The target is a DUF7079 domain-containing protein from a plant metagenome.

Target sequence (residues cited without a prefix): MTPGRLKLWQALSTLFLDTEVGDDDFAYIARVIQETGYSVTDAQSILWGEVYPALVPNLLCVAGEWAGWSDEWLLAHLRVRGRKARRPWGFLAREMEKQWREVLGRLPPGYT

Starting antibody Fv (heavy chain HC and light chain LC, each numbered sequentially): VH: EVQLVESGGGLVQPGGSLRLSCAASEFPISRYRMSWVRQAPGKGLEWVSVIDYSGDTHYADSVKGRFTISRDNSKNTLYLQMNSLRAEDTGVYYCARVYYGLFLYWGQGTLVTVSS VL: DIQMTQSPSSLSASVGDRVTITCQASQDVEDAANWYQQKPGKAPKLLIFDADIRLTGVPSRFSASGSGTDFTFTISSLQPEDIATYYCHQGKSDIETFGQGTRLEIK

Structure prediction before any mutation:
């Protein structure tokens, strides 16, 4: 577990807040991707394979659904995965994909 | 813990009006999609209306033009103004906090009875 | 509007039985089918969403499956506290709809 992965987990988790996620949030997440050095492919794999599977079943039991998640909570509930889980299909996954595309739009041209 | 408390239900004659309130605690209502869902006695759930955090509203066909959803962010309260009430509007009215089409948190409901 | 049709409308079963409830959408809702439990005198609560994702804290005896138009909700071993009405729901369209409900009793 690297400090960069935890920082990326924290940034990606903001997409799951039960409130309006806006331009400043998308820009922040894009900045964290660049600062941590993850590729688009790797950051996307972490979103769908590590962040999504942990946060989505826990939407009701996490007090931070509008305040965010602590580092301690993320370290306890997310797992580092060496392979991508199959991307979820359904309404929530499609809504999260729209927000993910907003993040990608804030990366520099040609960032991969 | 998140709590939603409905009030304002009661007995009203057909053609009358009633305003329901839903007081929210532990979260700012302005930042969430909020919905009303109703249930006629002995019947199933029927979605009524939603307001999103931008203020955009949607209504079921059965209530469109007669009901208005609104909120007062300073009071952290959701409202449902019900006009031109009909007997088929009788039921328990729940407010709910919505996450991408999921009704995650519900109040305990308030009863509306439309009867002569 | 997308109609959700549940079957059966009521059901009696014994403790320990496997219980199955089905739901059919009038149009393709992909995986956007959800299942709610409502105990007598209480507000509904969400158990399973996006066809098969069980919320943390929901007992593992509850499961669901399906996609498109045909969805199934199962209680693998019925318990006395499972007495409730169960609703399917679609969340794909802007106009959301519930099934008519299945009332479950212990015989």
């Amino acid at each position: 577990m690297t400090p960069g992965r935890l920082k990326l987990w924290q940034a990606l988790s903001t997409l799951f807040l039960d409130t309006e996620v806006g331009d400043d949030d998308f820009a922040y997440i894009a900045r964290v991707i660049q600062e941590t050095g993850y590729s688009v492919t790797d950051a996307q794999s972490i979103l769908w394979g590590e962040v999504y599977p942990a946060l989505v079943p826990n939407l009701l039991c996490v007090a931070g659904e509008w305040a965010g998640w602590s580092d301690e909570w993320l370290l306890a509930h997310l797992r580092v995965r060496g392979r991508k889980a199959r991307r979820p299909w359904g309404f929530l996954a499609r809504e999260m994909e729209k927000q993910w595309r907003e993040v990608l739009g804030r990366l520099p041209p040609g960032y991969t | 813990e998140v709590q939603l408390v409905e009030s304002g239900g009661g007995l009203v004659q057909p053609g009358g009006s009633l305003r329901l309130s839903c007081a929210a605690s532990e979260f700012p209502i302005s930042r969430y999609r909020m919905s009303w869902v109703r249930q006629a006695p002995g019947k199933g759930l029927e979605w009524v209306s939603v307001i999103d955090y931008s203020g955009d509203t949607h209504y079921a066909d059965s209530v469109k033009g007669r009901f208005t959803i609104s909120r007062d962010n300073s009071k952290n309260t959701l409202y449902l103004q019900m006009n031109s009430l009909r007997a088929e509007d009788t039921g328990v009215y729940y407010c709910a906090r919505v996450y991408y089409g999921l009704f995650l948190y519900w109040g305990q409901g308030t009863l509306v009875t439309v009867s002569s | 509007d997308i109609q959700m049709t549940q079957s059966p409308s009521s059901l009696s079963a014994s403790v320990g039985d496997r219980v199955t409830i089905t739901c059919q959408a009038s149009q393709d809702v992909e995986d956007a089918a959800n299942w709610y439990q409502q105990k007598p005198g209480k507000a509904p609560k969400l158990l399973i969403f996006d066809a098969d994702i069980r919320l943390t804290g929901v007992p593992s005896r509850f499961s669901a499956s399906g996609s498109g138009t045909d969805f199934t909700f199962t209680i693998s071993s019925l318990q006395p506290e499972d007495i409730a009405t169960y609703y399917c729901h679609q969340g794909k369209s802007d106009i959301e709809t519930f099934g008519q409900g299945t009332r479950l009793e212990i015989k």

Every structure and binding outcome below is a computational prediction, not a measurement.

## Round 1

HC Y32N + LC E30V alters a tyrosine that lies against target D18, T19 and W66 and a glutamate that pairs with target R94. The variant greatly underperforms the starting design in silico and is dropped. No reliable binding mode emerges, so the missing ring, the missing charge or both could be responsible.

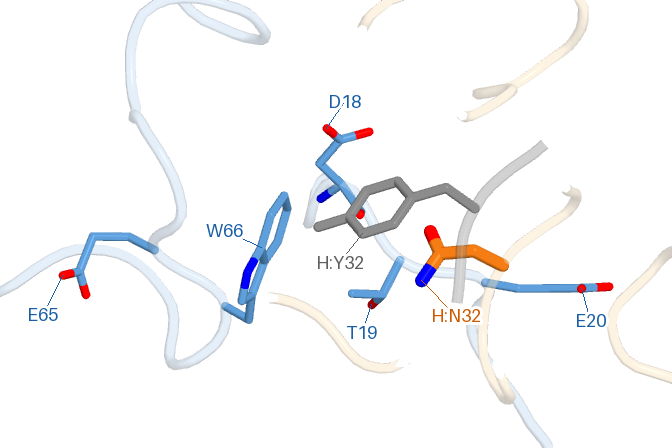
HC Y32N is shown near D18, T19, E20 and W66, with the old side chain gray, the new one orange and target residues blue. These views use one predicted model apiece and draw its polar contacts as dashes; the text goes by what most predictions agree on, which may be fewer bonds.

## Round 2

HC G101F + LC D31S changes a CDR-H3 glycine with no persistent contact and a CDR-L1 aspartate beside target W89 and G90. The calculation strongly favors the pair, which becomes the running best.

HC F101 now rests on target F91 and L92, and LC S31 hydrogen-bonds to the F91 backbone. Covering this hydrophobic patch and placing a small polar group at its edge both plausibly help, though their contributions cannot be separated.

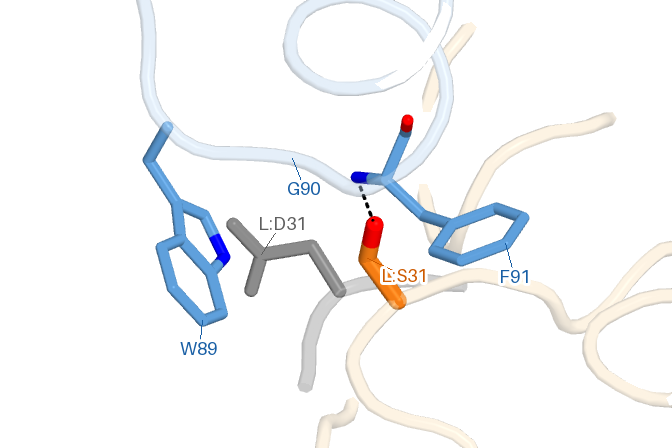
LC D31S is shown with target W89, G90 and F91.

## Round 3

In HC R31K + HC Y100R + LC K92Y, the original arginine touches target T19 and shares a backbone hydrogen bond with E20. The tyrosine meets L92, E95 and M96, and the lysine meets F91. The combination is predicted to stabilize the complex, and all three mutations are carried forward.

HC R100 keeps the M96 contact and hydrogen-bonds to Q99 and the L15 backbone, suggesting that a long side chain tipped with donors suits this site. LC Y92 offers target F91 an aromatic partner, while HC K31 only grazes the target. HC Y53 also gains contacts with D18 and T19.

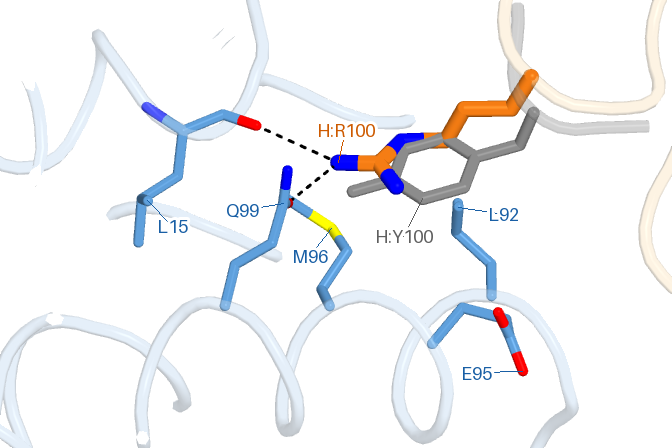
HC Y100R is shown with target L15, L92, E95, M96 and Q99.

## Round 4

HC P28L + HC Y53V + HC Y105T replaces a proline on target W66, a tyrosine along D18, T19 and E20, and a tyrosine on L60. This set underperforms the running best in silico. HC L28 still reaches W66, but HC V53 retains only E20 and HC T105 has no steady partner. The shorter side chains probably cannot cover what the rings did.

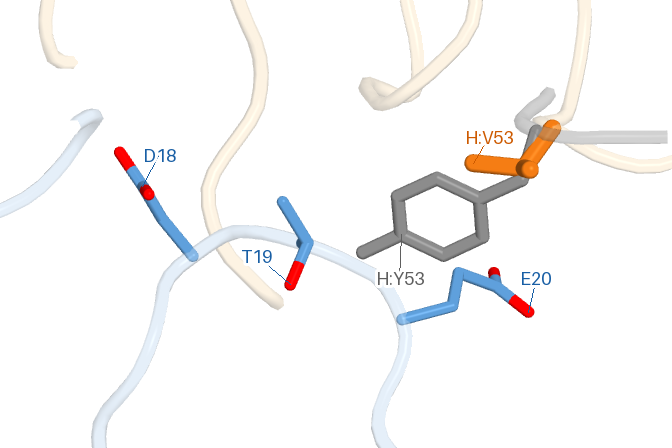
HC Y53V is shown beside target D18, T19 and E20.

## Round 5

HC R33K + HC Y53F exchanges an arginine without lasting contacts and removes the hydroxyl from the tyrosine that bonds to the target D18 backbone. The pair is predicted to be harmless but brings no gain, so the running best stands. HC F53 still lies along D18, T19 and E20, suggesting that the ring matters more than the hydrogen bond, although new backbone bonds elsewhere may compensate.

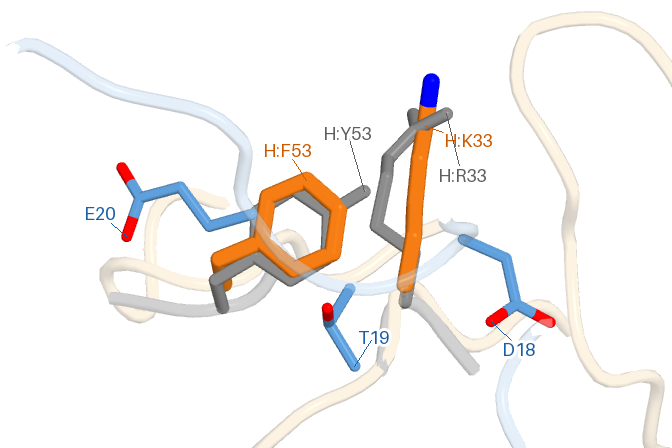
HC Y53F and HC R33K are shown with target D18, T19 and E20.

## Round 6

HC F101P + HC Y105H + LC E30S changes the ring on target F91 and L92, the ring on L60, and the salt-bridge partner of R94. The calculation strongly disfavors the variant. Its placement on the target is uncertain, so lost hydrophobic packing and lost charge pairing remain only possible explanations.

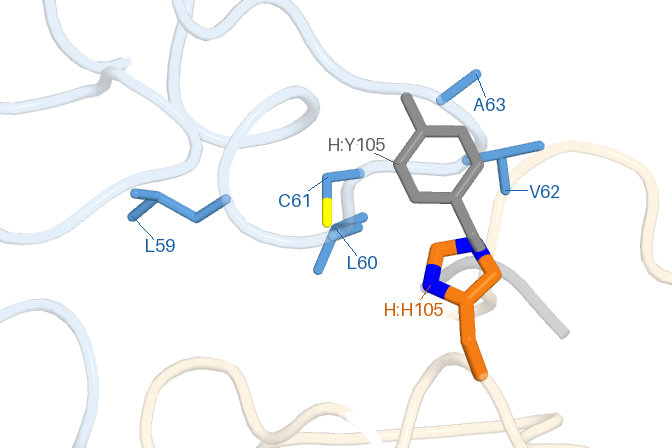
HC Y105H is shown near target L59, L60 and C61.

## Round 7

LC S31L + LC A32Y enlarges two CDR-L1 residues: the serine touches target W89 and bonds to the F91 backbone, and the alanine sits against F91. Together they are predicted to be very harmful. There is no dependable model of the complex, but crowding around F91 is a reasonable guess.

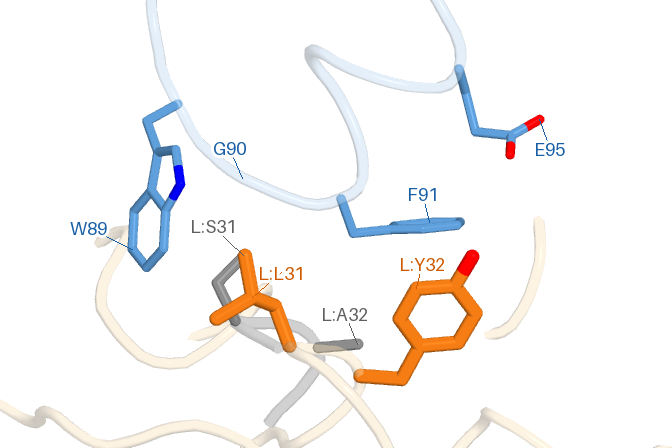
LC S31L and LC A32Y are shown with target W89, G90, F91 and E95.

## Round 8

HC P28R + HC R100L + LC A32I alters the residues facing target W66, the L15, M96 and Q99 site, and F91, respectively. The set is predicted to destabilize the complex severely.

HC R28 forms a salt bridge with E65 and LC I32 stays on F91, but HC L100 merely brushes L92. Leucine cannot supply arginine's side-chain hydrogen bonds, which may explain part of the loss. HC Y99 also loses its packing against F16 and L17.

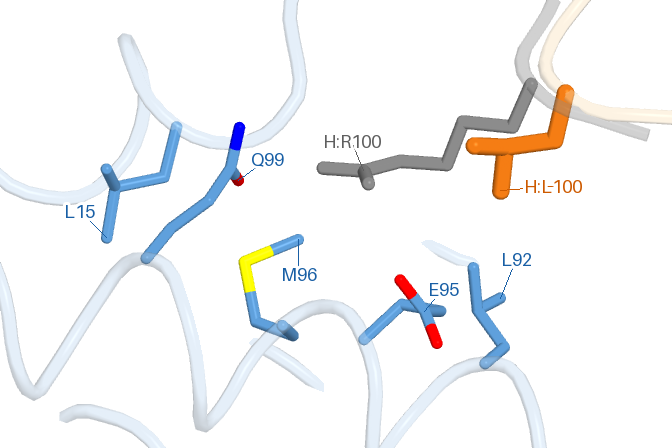
HC R100L is shown with target L15, L92, E95, M96 and Q99.

## Round 9

HC K31T + LC S31I replaces a lysine that skims target D18, T19 and E20 and the serine that engages W89 and the F91 backbone. In silico, the variant underperforms the running best by a wide margin. Its contacts cannot be assigned reliably. Because the lysine contributes little contact, a bulky, nonpolar residue at LC 31 is the likelier cause.

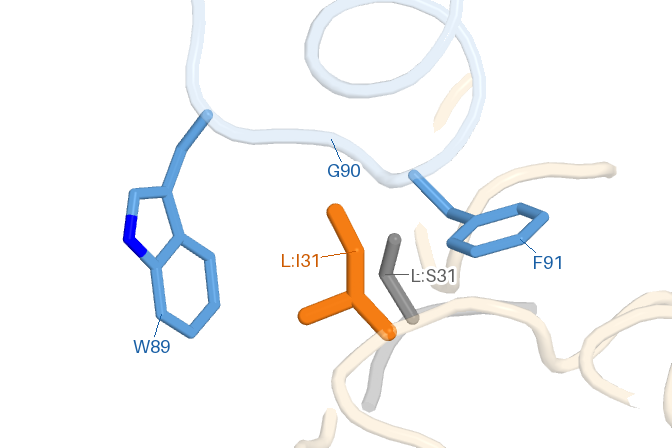
LC S31I is shown beside target W89, G90 and F91.

## Round 10

LC S31A + LC A51L removes the hydroxyl from that same serine and enlarges an alanine just within reach of target W89. The pair is disfavored by the calculation. Both new residues contact W89, and LC A31 also meets G90, but its bond to the F91 backbone is gone and LC S67 loses W89. The added nonpolar contact apparently does not make up for these losses.

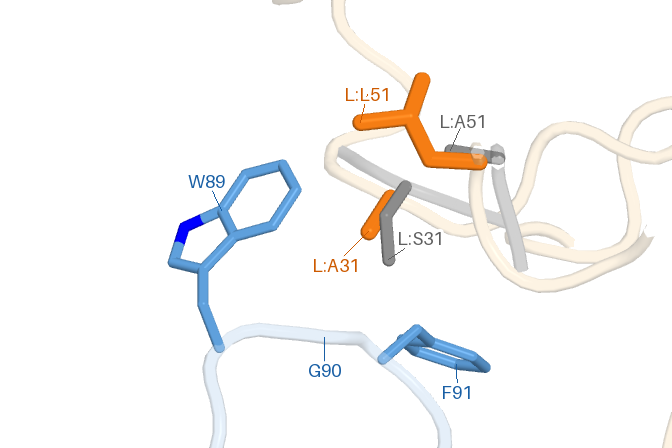
LC S31A and LC A51L are shown with target W89, G90 and F91.

## Round 11

HC Y32H + HC F101S + LC S31G shrinks the tyrosine on target D18, T19 and W66, the phenylalanine on F91 and L92, and the serine by W89 and F91. The predicted effect is very harmful. HC H32 makes hydrogen bonds to D18 but loses T19, HC S101 keeps only F91, and LC G31 hardly meets the target. Thinner coverage of the hydrophobic patch may outweigh the new polar contacts.

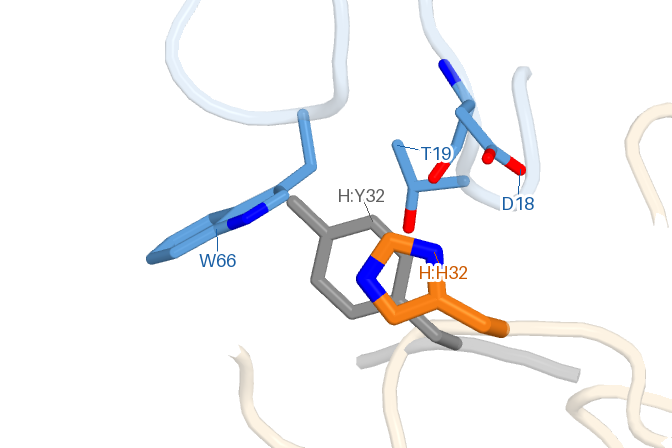
HC Y32H is shown with target D18, T19 and W66.

## Round 12

HC I29V + HC R33K + HC Y53F changes two residues without persistent contacts, plus the tyrosine along target D18, T19 and E20. The calculation finds essentially no difference, and the mutations are not kept. HC V29 and HC K33 gain no steady partners, while HC F53 preserves the packing. Again, the hydroxyl appears dispensable.

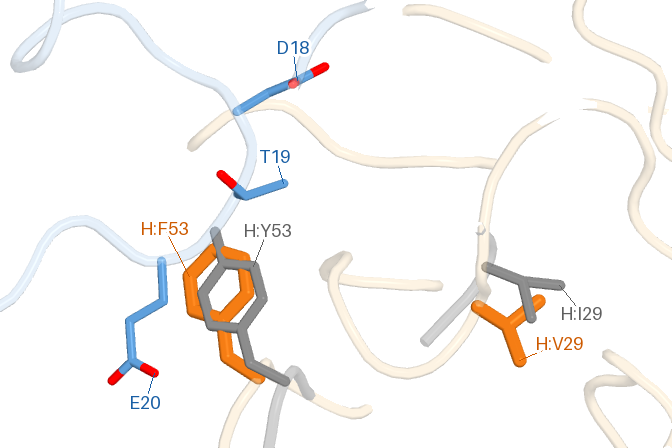
HC Y53F and HC I29V are shown with target D18, T19 and E20.

## Round 13

HC Y53H + LC E30D modifies the same tyrosine on target D18, T19 and E20 and shortens the glutamate paired with R94. The variant underperforms in silico. LC D30 keeps the salt bridge and touches F91, whereas HC H53 hydrogen-bonds to E20 but gives up D18 and T19. The smaller, more polar ring may cover this loop less well, though a cost from the shorter acid is not excluded.

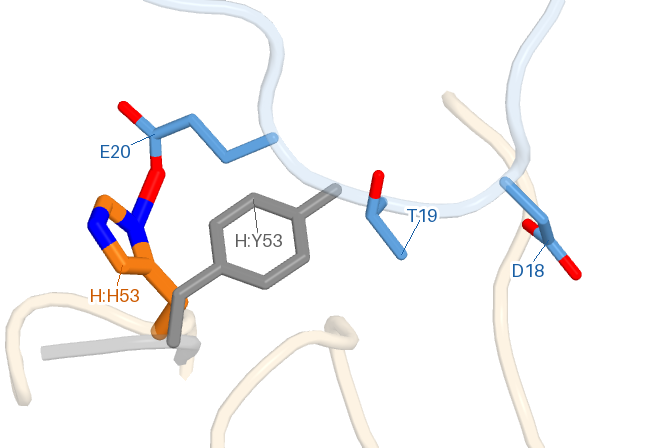
HC Y53H is shown beside target D18, T19 and E20.

## Round 14

HC Y99E + LC A51L + LC G91A replaces a tyrosine that bonds to the target F16 backbone and nestles among F16, L17, D18 and L59. The two LC residues lightly touch W89 and F91, respectively. A large destabilization of the complex is predicted. No trustworthy arrangement results, but glutamate would plausibly be ill suited among hydrophobic residues and next to acidic D18.

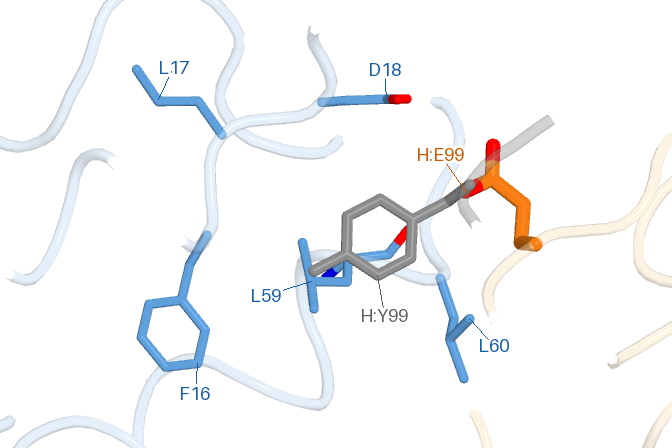
HC Y99E is shown with target F16, L17, D18, L59 and L60.

## Round 15

HC L104V + HC Y105N + LC G91P changes a leucine on target L59 and L60, a tyrosine on L60, and a glycine at the edge of F91. The calculation disfavors the set. HC V104 reaches only L60, and neither HC N105 nor LC P91 holds a contact. Reduced burial of the target leucines is a likely contributor.

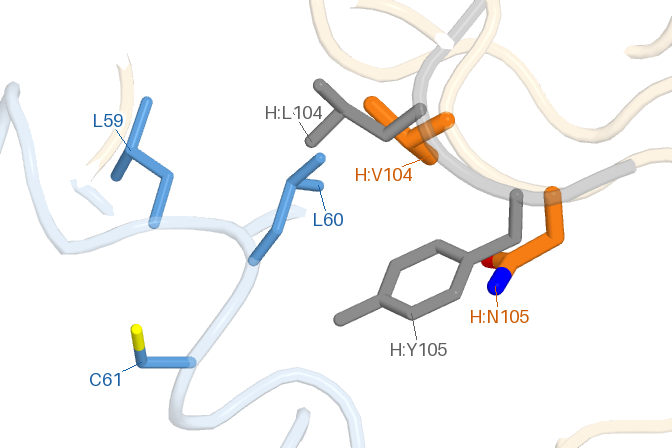
HC L104V and HC Y105N are shown with target L59, L60 and C61.

## Overall design and target preferences

The best design is that of round 3, which carries HC R31K + HC Y100R + HC G101F + LC D31S + LC K92Y and greatly outperforms the start in silico.

Final sequence: VH: EVQLVESGGGLVQPGGSLRLSCAASEFPISKYRMSWVRQAPGKGLEWVSVIDYSGDTHYADSVKGRFTISRDNSKNTLYLQMNSLRAEDTGVYYCARVYRFLFLYWGQGTLVTVSS VL: DIQMTQSPSSLSASVGDRVTITCQASQDVESAANWYQQKPGKAPKLLIFDADIRLTGVPSRFSASGSGTDFTFTISSLQPEDIATYYCHQGYSDIETFGQGTRLEIK

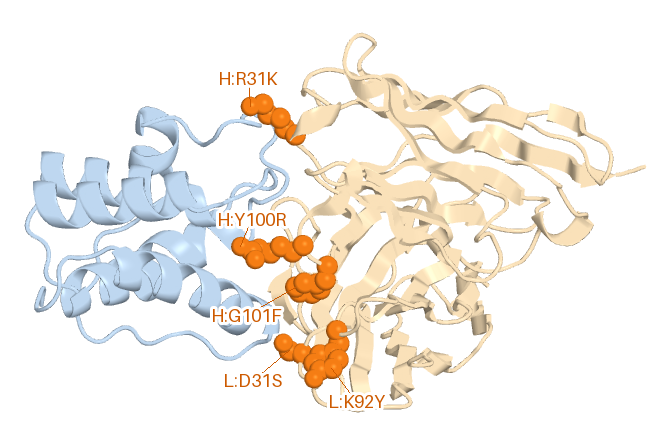
The final complex is shown with the target pale blue, the binder pale orange and side chains that differ from the start as orange spheres.

The predictions favor hydrophobic cover on two target patches: an aromatic HC 101 over F91 and L92, and large side chains such as HC L104 and HC Y105 at the L59 and L60 loop. Around target F91, they favor a small hydrogen-bonding serine at LC 31, a small LC 32 and possibly an aromatic LC 92, with glutamate at LC 30 pairing with R94.

Along target F16 to E20, the preferred residues are tyrosines at HC 32 and HC 99 and either tyrosine or phenylalanine at HC 53. HC R97, never varied, pairs with D18. Arginine at HC 100 appears to suit the L15 backbone and Q99.

The calculations argue against bulk at LC 31 or LC 32, an acid at HC 99, leucine at HC 100, and smaller or more polar replacements for the contacting rings. Because every round combines mutations, these preferences for individual positions remain inferences.